Target, an MmpS family membrane protein from Flavobacteriaceae: MKKTIYLLVFSLSFCLISCSSDDDSASEPRNIKYEITGNYAGRLTVVYSDKGGNSQTINVNSLPWSESLTVDSDISAIALAAGNSGVDNPGAEGESITLKIYRNGEVVEESTATATDNGFIELGISYSFDL

Starting minibinder, 81 residues: SKEEEREEMIRDYVLLFKAIVKNLPEEDREELSEAFKEFKKDPKKNFEALFKKVKSLKKPKSRKILKQFADNFQKFLKSLQ

The predicted pose of the binder on its target:
Amino acid sequence: MKKTIYLLVFSLSFCLISCSSDDDSASEPRNIKYEITGNYAGRLTVVYSDKGGNSQTINVNSLPWSESLTVDSDISAIALAAGNSGVDNPGAEGESITLKIYRNGEVVEESTATATDNGFIELGISYSFDL
Amino acid sequence: SKEEEREEMIRDYVLLFKAIVKNLPEEDREELSEAFKEFKKDPKKNFEALFKKVKSLKKPKSRKILKQFADNFQKFLKSLQ
């Protein structure tokens, strides 16, 4: 037995606009961890963004290395770079570093570099809170 | 030496800029392309030209991000005097 009842396919295209969550990422915690791992045995000069968006430069003589901080809400991006240009105590060709940025325990940026001849190595990564 | 350490720190700042530019929208990367290429060759000489180009970027979020890192480098360069 067939019913001829129409389903009212009156799809008013509702601009029920969802709450886009893109802007809400700025309200989430900004607990950041910078991390360098690998078998590079030489000295690394490391530059990283501090909680106020200023760059801090340090020497790192052994891996692993990490730094944890809570980034201020008005900061748009952070970055981490490490290297040795063959000046003081370089590592050896083939040795590597892996840079990571964690936000709230989750890896948000990661990259790896391998030292070239003379132990040269360089790598930088960045993370934008707003992009 | 102090001079070698300063040059190494300058290279580290260039690595930061490189990482930042890589993550920008394509339009901004293209707009910066030539100025950034020259900056990498001689950061101290070519920083002001890069900074001028950063200020002219159309997207406000990209300008804000790059200005943050450019201001840090400018403060660093002043500390070398």
């Amino acid at each position: 037995m067939k019913k001829t009842i129409y389903l009212l396919v009156f799809s008013l295209s509702f601009c029920l606009i969802s709450c886009s969550s893109d802007d809400d990422s700025a309200s989430e915690p900004r607990n950041i961890k910078y991390e360098i791992t690998g078998n590079y045995a030489g000295r690394l000069t490391v530059v990283y963004s501090d909680k106020g968006g200023n760059s801090q430069t340090i020497n790192v003589n052994s891996l692993p290395w990490s730094e944890s901080l809570t980034v201020d809400s008005d900061i748009s991006a952070i970055a981490l770079a490490a290297g040795n240009s063959g000046v003081d105590n370089p590592g050896a060709e083939g040795e590597s570093i892996t840079l990571k940025i964690y936000r709230n325990g989750e890896v948000v940026e990661e990259s790896t570099a391998t030292a070239t001849d003379n132990g040269f190595i360089e790598l930088g990564i960045s993370y934008s809170f707003d992009l | 030496s102090k001079e070698e350490e300063r040059e190494e720190m300058i290279r580290d700042y260039v690595l930061l800029f490189k990482a930042i530019v890589k993550n920008l929208p394509e339009e901004d990367r293209e707009e910066l392309s030539e100025a950034f290429k020259e900056f990498k060759k001689d950061p101290k000489k070519n920083f002001e030209a890069l900074f001028k180009k950063v200020k002219s970027l159309k997207k406000p979020k990209s300008r804000k991000i790059l200005k943050q890192f450019a201001d840090n480098f400018q403060k660093f360069l002043k500390s070398l005097q």

The site lay mostly on the target's β-strands. Binder helix 1 ran from target Arg43 and Val87, across Val47 and Ala81, to Ser126, while helix 4 covered target Gly53 to Ser55 and Ser76 to Ala79. All structures and binding effects described here are computed estimates that would need confirming by experiment.

## Design 1: I20V + F69H

Binder Ile20 rested on target Ser126, and Phe69 lay across target Ala77, Ile78 and Ala79. Built from the starting design, the I20V + F69H variant was predicted to be a far weaker binder. Both new side chains only grazed the target. Lost nonpolar packing was the likely cause, though the two mutations could not be judged separately.

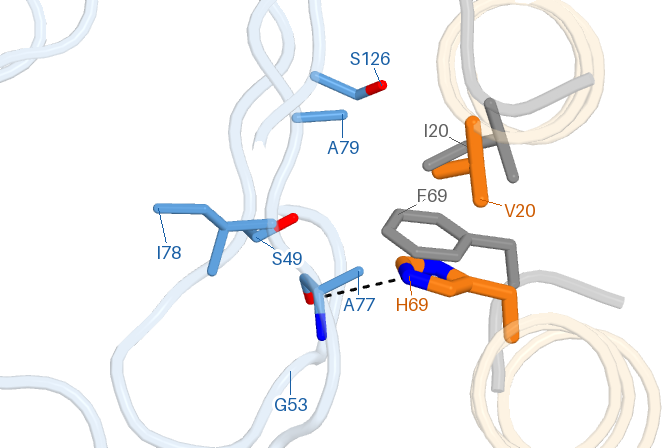
I20V and F69H near target Ala77 to Ala79 and Ser126, with old side chains gray, new ones orange and target residues blue. The close-ups each come from a single predicted structure, whose polar contacts are dashed; some don't hold up in repeat predictions, and the text doesn't count them.

## Design 2: A19Y + F69Y

Binder Ala19 touched target Gly124 and Ile125 and made a backbone hydrogen bond to Ser126; Phe69 covered target Ala77 to Ala79. A19Y + F69Y brought no clear predicted gain or loss and was set aside. Tyr19 hydrogen-bonded to target Glu122, and Tyr69 to target Ser49 while staying on Ala77. However, the binder shifted and its Glu8 lost a salt bridge to target Arg43, so gains and losses may have cancelled.

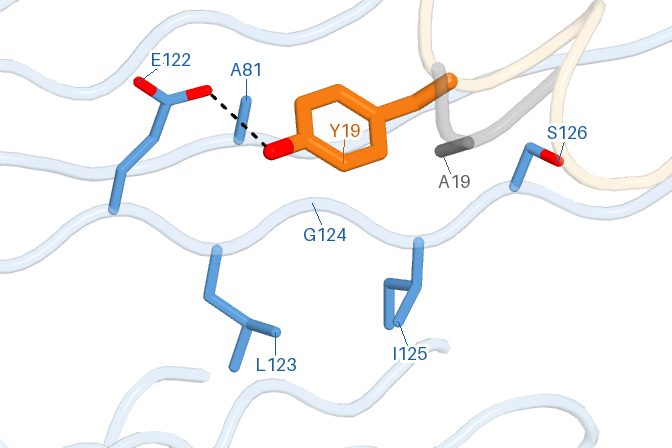
A19Y beside target Ala81 and Glu122 to Ser126.

## Design 3: I65L

Binder Ile65 sat against target Ser76 and Ala77. When I65L was made, predicted recognition of the target deteriorated sharply. Leucine kept only the Ala77 contact. The two residues are isomers, so the shape of isoleucine, which branches nearer the backbone, probably mattered more than its hydrophobicity alone.

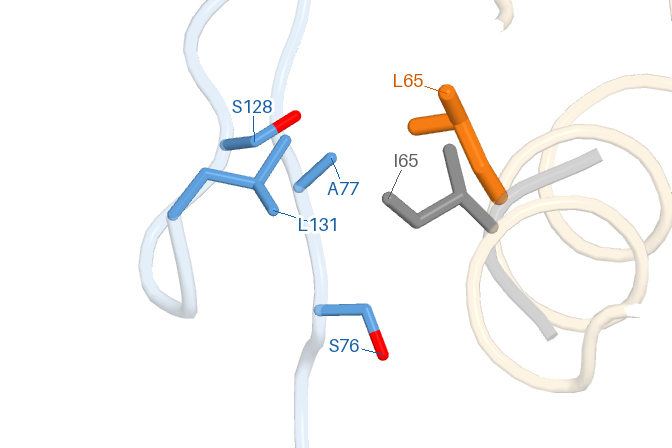
I65L with target Ser76, Ala77 and Ser128.

## Design 4: N23F

The amide of binder Asn23 hydrogen-bonded to both the backbone and side chain of target Ser126. With N23F in place, predicted binding fell steeply. The variant could not be placed reliably on the target, so its contacts were unknown. Phenylalanine cannot form those bonds, which may have anchored this end of helix 1.

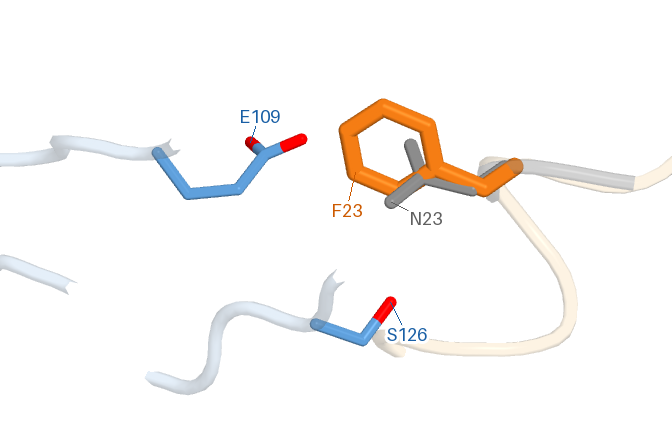
N23F, laid onto the earlier design's pose, near target Glu109 and Ser126.

## Design 5: F69M

F69M alone replaced the binder ring that covered target Ala77 to Ala79. It was a large setback for predicted binding. Met69 found no lasting contact, and the binder shifted, breaking the bonds from its Glu8 to target Arg43 and Ser85. A flexible chain apparently could not substitute for a broad, rigid ring on this surface.

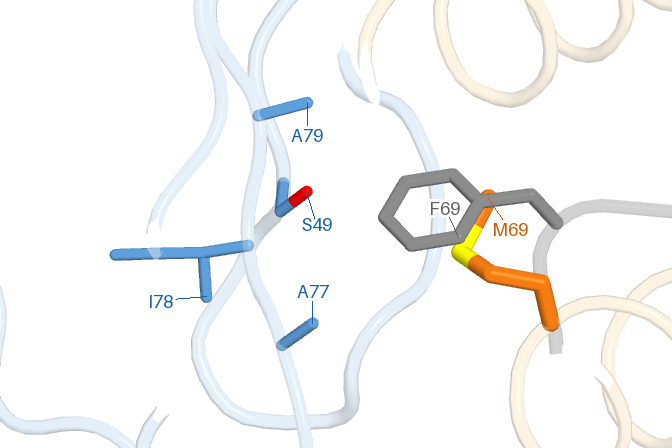
F69M with target Ser49 and Ala77 to Ala79.

## Design 6: N72F

Binder Asn72 lay against target Asn54 and Ser55, hydrogen-bonding to Ser55 and the Gly53 backbone. As a result of N72F, predicted affinity declined. The ring touched target Gly53 and Asn54 but made neither bond, and binder Lys75 lost its bond to Asn54. This polar patch seemed to reward hydrogen bonding over bulk.

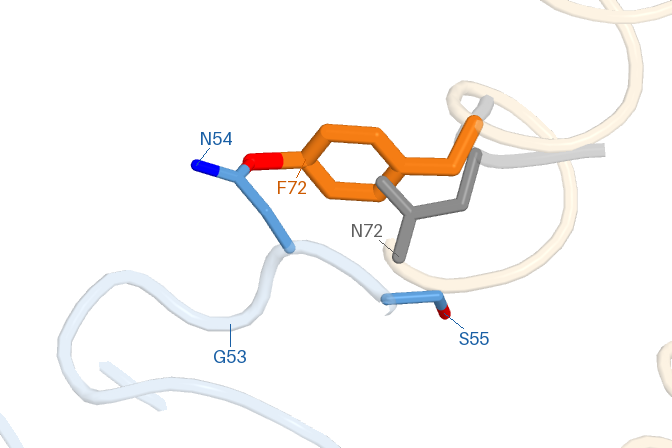
N72F against target Gly53, Asn54 and Ser55.

## Design 7: R11L + N72H

Binder Arg11 only brushed target Ser85, whereas Asn72 bonded to target Gly53 and Ser55. The R11L + N72H variant was predicted to bind more weakly than the starting design. Leu11 made no stable contact, and His72 kept the Gly53 bond but lost Ser55. That loss was a plausible cause, although R11L could have contributed.

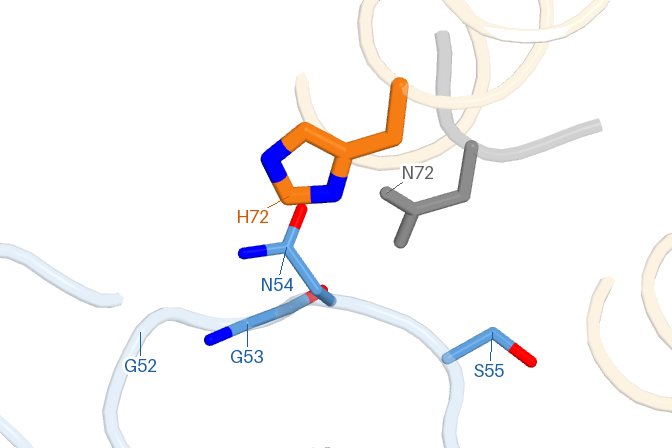
N72H beside target Gly52 to Ser55.

## Design 8: F69L

F69L put a branched aliphatic chain in place of the binder ring on target Ala77 to Ala79. The variant was predicted to bind far worse and was dropped. Leu69 left that strand and merely grazed target Gly53, and the binder again shifted. As with methionine, hydrophobicity without the ring's reach appeared insufficient.

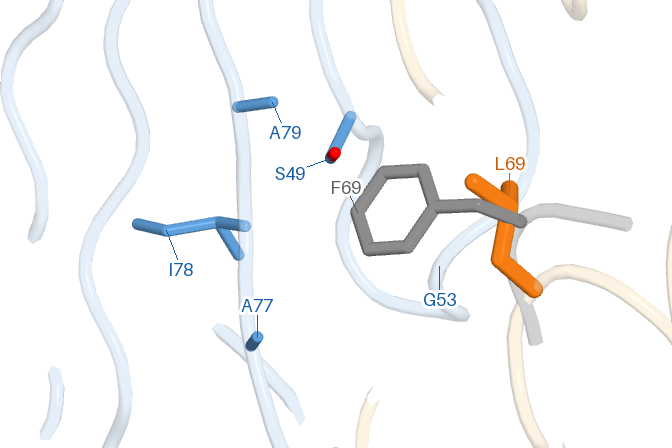
F69L with target Gly53 and Ala77 to Ala79.

## Design 9: L15V

Binder Leu15 leaned on target Glu122. When L15V was made, predicted recognition improved, and this became the best design so far. Val15 touched target Leu123 as well as Glu122, while binder Ile20 moved its contact from target Ser126 to Ala79. The shorter side chain may have let helix 1 settle more snugly on the strands.

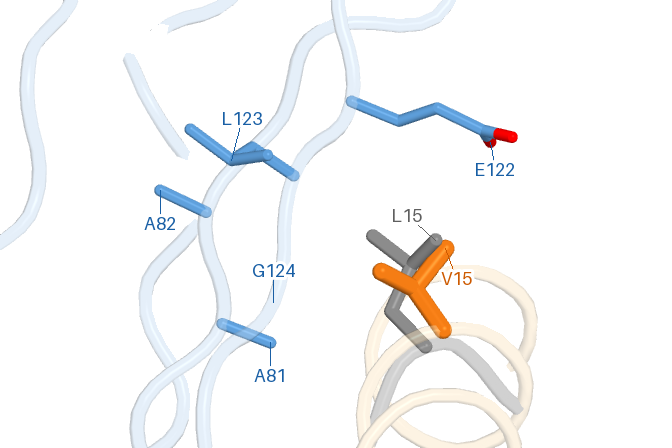
L15V with target Ala81 and Glu122 to Gly124.

## Design 10: R11K

In the L15V design, binder Arg11 had no persistent contact with the target. With R11K in place, predicted binding stayed about level, and arginine was retained. Lys11 only skimmed target Ser85. Exchanging one positive side chain for another at the interface's margin probably left little to gain or lose.

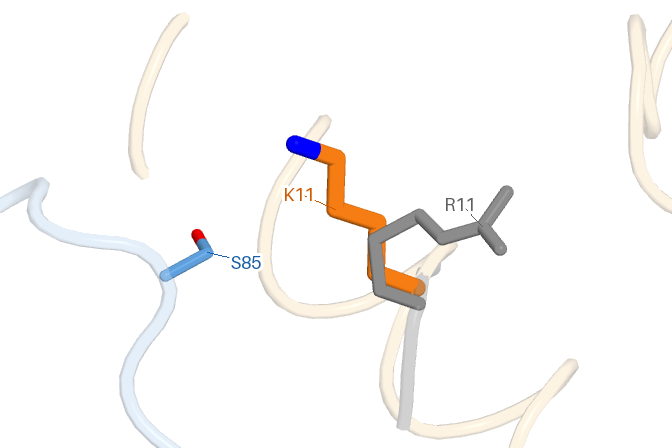
R11K near target Ser85.

## Design 11: Y13S

Binder Tyr13 rested on target Val47 and Ser55. Introduced into the L15V design, Y13S was a setback for predicted binding. Ser13 no longer held any contact, and binder Asn72 lost its hydrogen bond to target Ser55. Serine was probably too short to bridge the gap that the ring had filled.

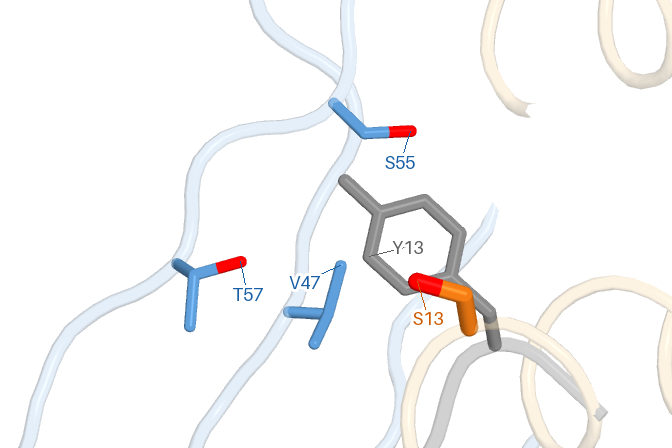
Y13S with target Val47, Ser55 and Thr57.

## Design 12: E8Q + F69N

Binder Glu8 formed a salt bridge with target Arg43 and bonded to the Ser85 backbone; Phe69 covered target Ala77 to Ala79. As a result of E8Q + F69N, much predicted affinity was lost. Gln8 kept the Ser85 bond, and binder Glu5 took over the salt bridge, but Asn69 lost touch with the target. The earlier single mutations made removal of the ring the likelier cause, without clearing E8Q.

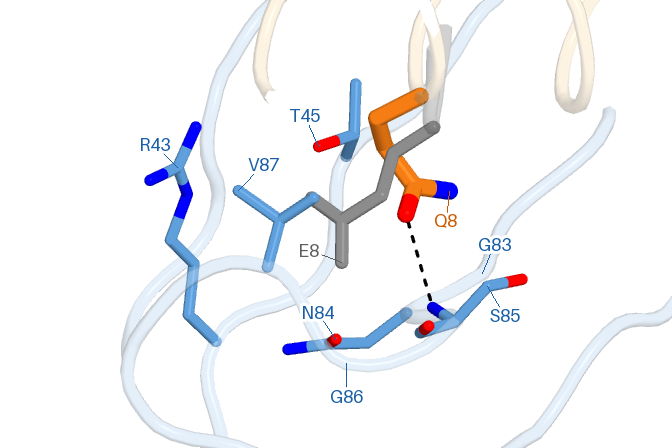
E8Q with target Arg43, Asn84, Ser85 and Val87.

## Design 13: N72W

N72W replaced the binder amide that bonded to target Gly53 and Ser55. Built from the best design so far, the variant was the weaker predicted binder. Trp72 lay on target Asn54 and Ser55 without hydrogen-bonding, and binder Lys75 again lost its bond to Asn54. None of the three rings tried here reproduced both of asparagine's bonds, which likely explained their shared cost.

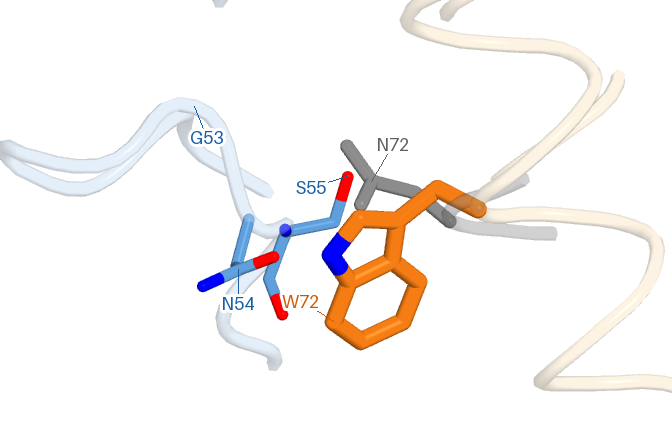
N72W against target Gly53, Asn54 and Ser55.

## Design 14: Y13H + K61R

Binder Tyr13 touched target Val47 and Ser55, and Lys61 touched target Asp130. The Y13H + K61R variant was predicted to bind better and was kept, alongside L15V. His13 stayed on target Val47 and added a hydrogen bond to Thr57, offering reach that serine had lacked. Arg61 bonded to the backbone of target Phe129 and touched Leu131. Either mutation, or both, could have supplied the gain.

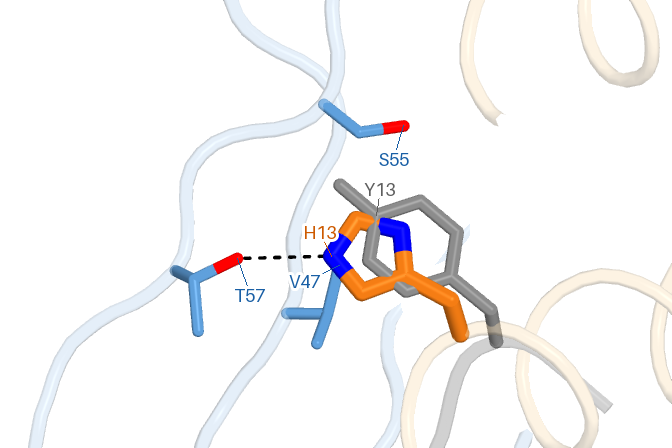
Y13H with target Val47, Ser55 and Thr57.

## Design 15: E4L + I65L

In the new best design, binder Glu4 touched target Val87, and Ile65 touched target Ala77. When E4L + I65L was made, predicted recognition deteriorated greatly. Leu4 did not engage the target, and Leu65 traded Ala77 for Ser76. Since I65L had been very costly alone, it probably accounted for much of this loss.

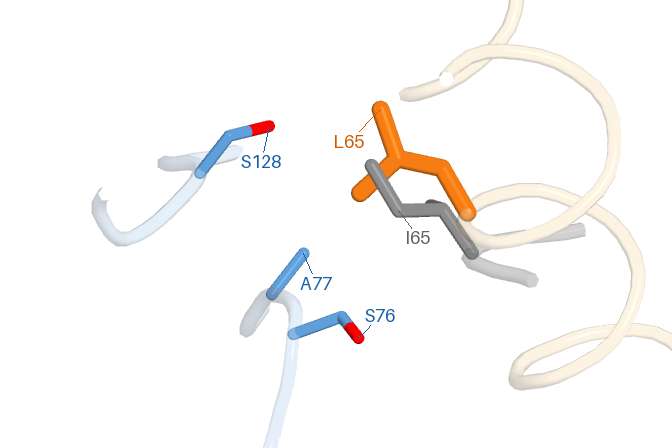
I65L with target Ser76, Ala77 and Ser128.

## Design 16: Q68F

Binder Gln68 hydrogen-bonded to the backbones of target Gly53 and Ala77. With Q68F in place, predicted binding fell sharply. Phe68 simply rested on Gly53. The amide had linked two stretches of target backbone, and a nonpolar ring probably left their polar groups without a partner.

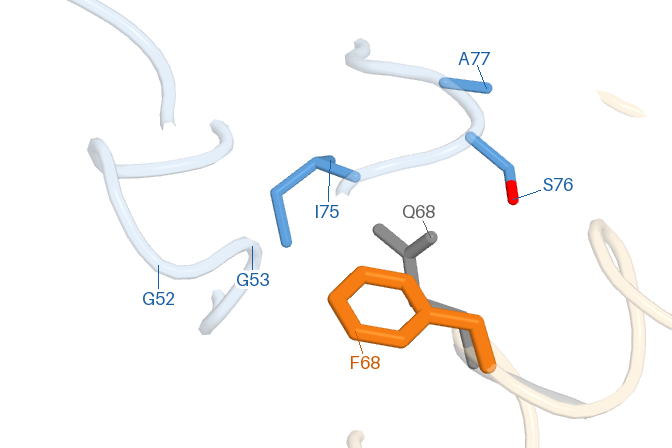
Q68F with target Gly53, Ser76 and Ala77.

## Design 17: D12P + V15L

Binder Asp12 touched target Thr45, and Val15 touched target Ala81, Glu122 and Leu123. D12P + V15L was a roughly neutral change for predicted binding and was not adopted. Pro12 reached target Val47 as well as Thr45, while Leu15 kept only Glu122. Nonpolar contact at position 12 may have offset the loss of valine, despite proline's tendency to disturb helices.

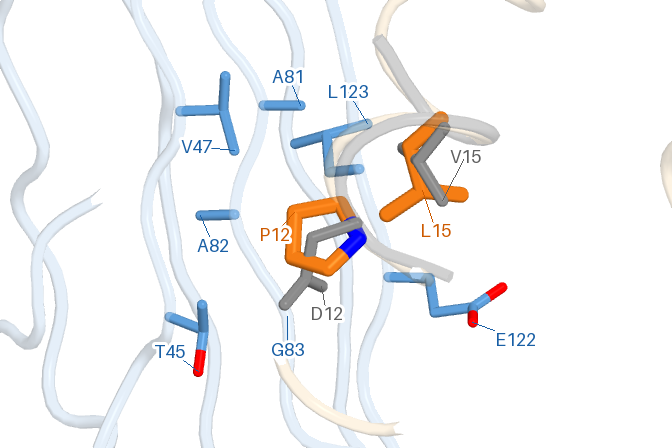
D12P and V15L with target Thr45, Val47, Ala81, Glu122 and Leu123.

## Design 18: R11A

Binder Arg11 made only glancing contact with target Ser85. As a result of R11A, predicted affinity was neither clearly gained nor lost, and arginine stayed. Ala11 made no lasting contact, and the rest of the interface held. Together with the lysine variant, this suggested that position 11 contributed little in these designs.

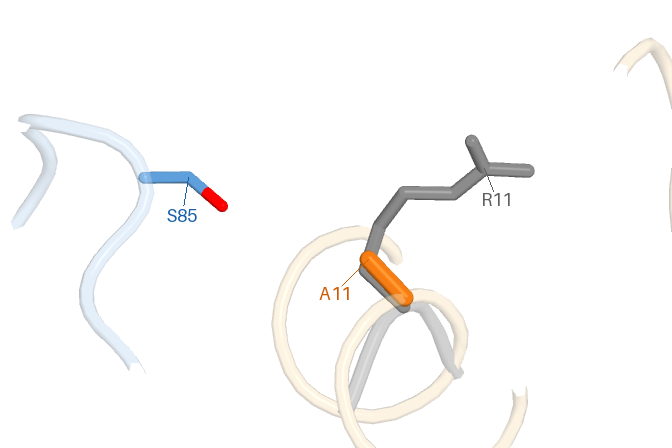
R11A near target Ser85.

## Design 19: D12I

Binder Asp12 still touched only target Thr45. Built from the best design so far, the D12I variant was the stronger predicted binder and was kept. Ile12 spread across target Thr45, Val47, Ala81, Ala82 and Gly83, and binder Arg11 came to rest on target Phe120. A branched hydrophobic chain probably suited this shallow, largely nonpolar patch better than a carboxylate, which is costly to strip of water.

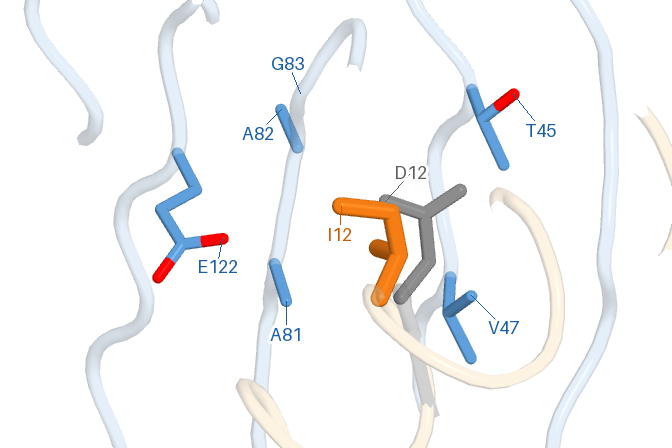
D12I with target Thr45, Val47 and Ala81 to Gly83.

## The final design

Design 19, carrying D12I + Y13H + L15V + K61R, was the best overall: SKEEEREEMIRIHVVLFKAIVKNLPEEDREELSEAFKEFKKDPKKNFEALFKKVKSLKKPRSRKILKQFADNFQKFLKSLQ

It was predicted to bind far better than the starting design, with a confidently modelled interface. Arg61 no longer made a firm target contact, leaving its contribution uncertain.

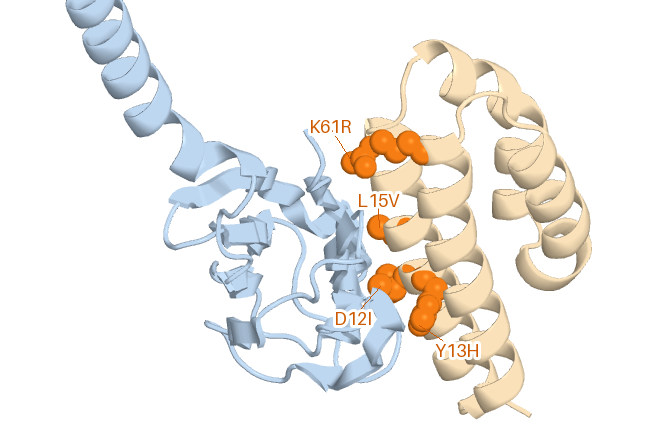
The final complex, with the target pale blue, the binder pale orange and the mutated side chains as orange spheres.

## What the target wants from a binder

On binder helix 1, the predictions favored nonpolar side chains over the target's Val47, Ala79 and Ala81: isoleucine at 12 and a compact valine at 15, beside the untested Leu16. Position 13 seemed to need enough reach to touch target Val47, as tyrosine and histidine did and serine did not. Position 11 was tolerant.

On helix 4, they favored Ile65 and a six-membered aromatic ring at 69 against the target strand around Ala77. Phenylalanine served well, and tyrosine was tolerated in its one pairing, with A19Y. Leucine at 65 and methionine or leucine at 69 were very costly, as were the pairs containing His69 or Asn69.

Around this core, the predictions favored amides: binder Asn23 for target Ser126, Gln68 for the target's Gly53 and Ala77 backbones, and Asn72 for target Gly53 and Ser55. Aromatic rings at these three positions were best avoided, since every design that introduced one was predicted to bind worse.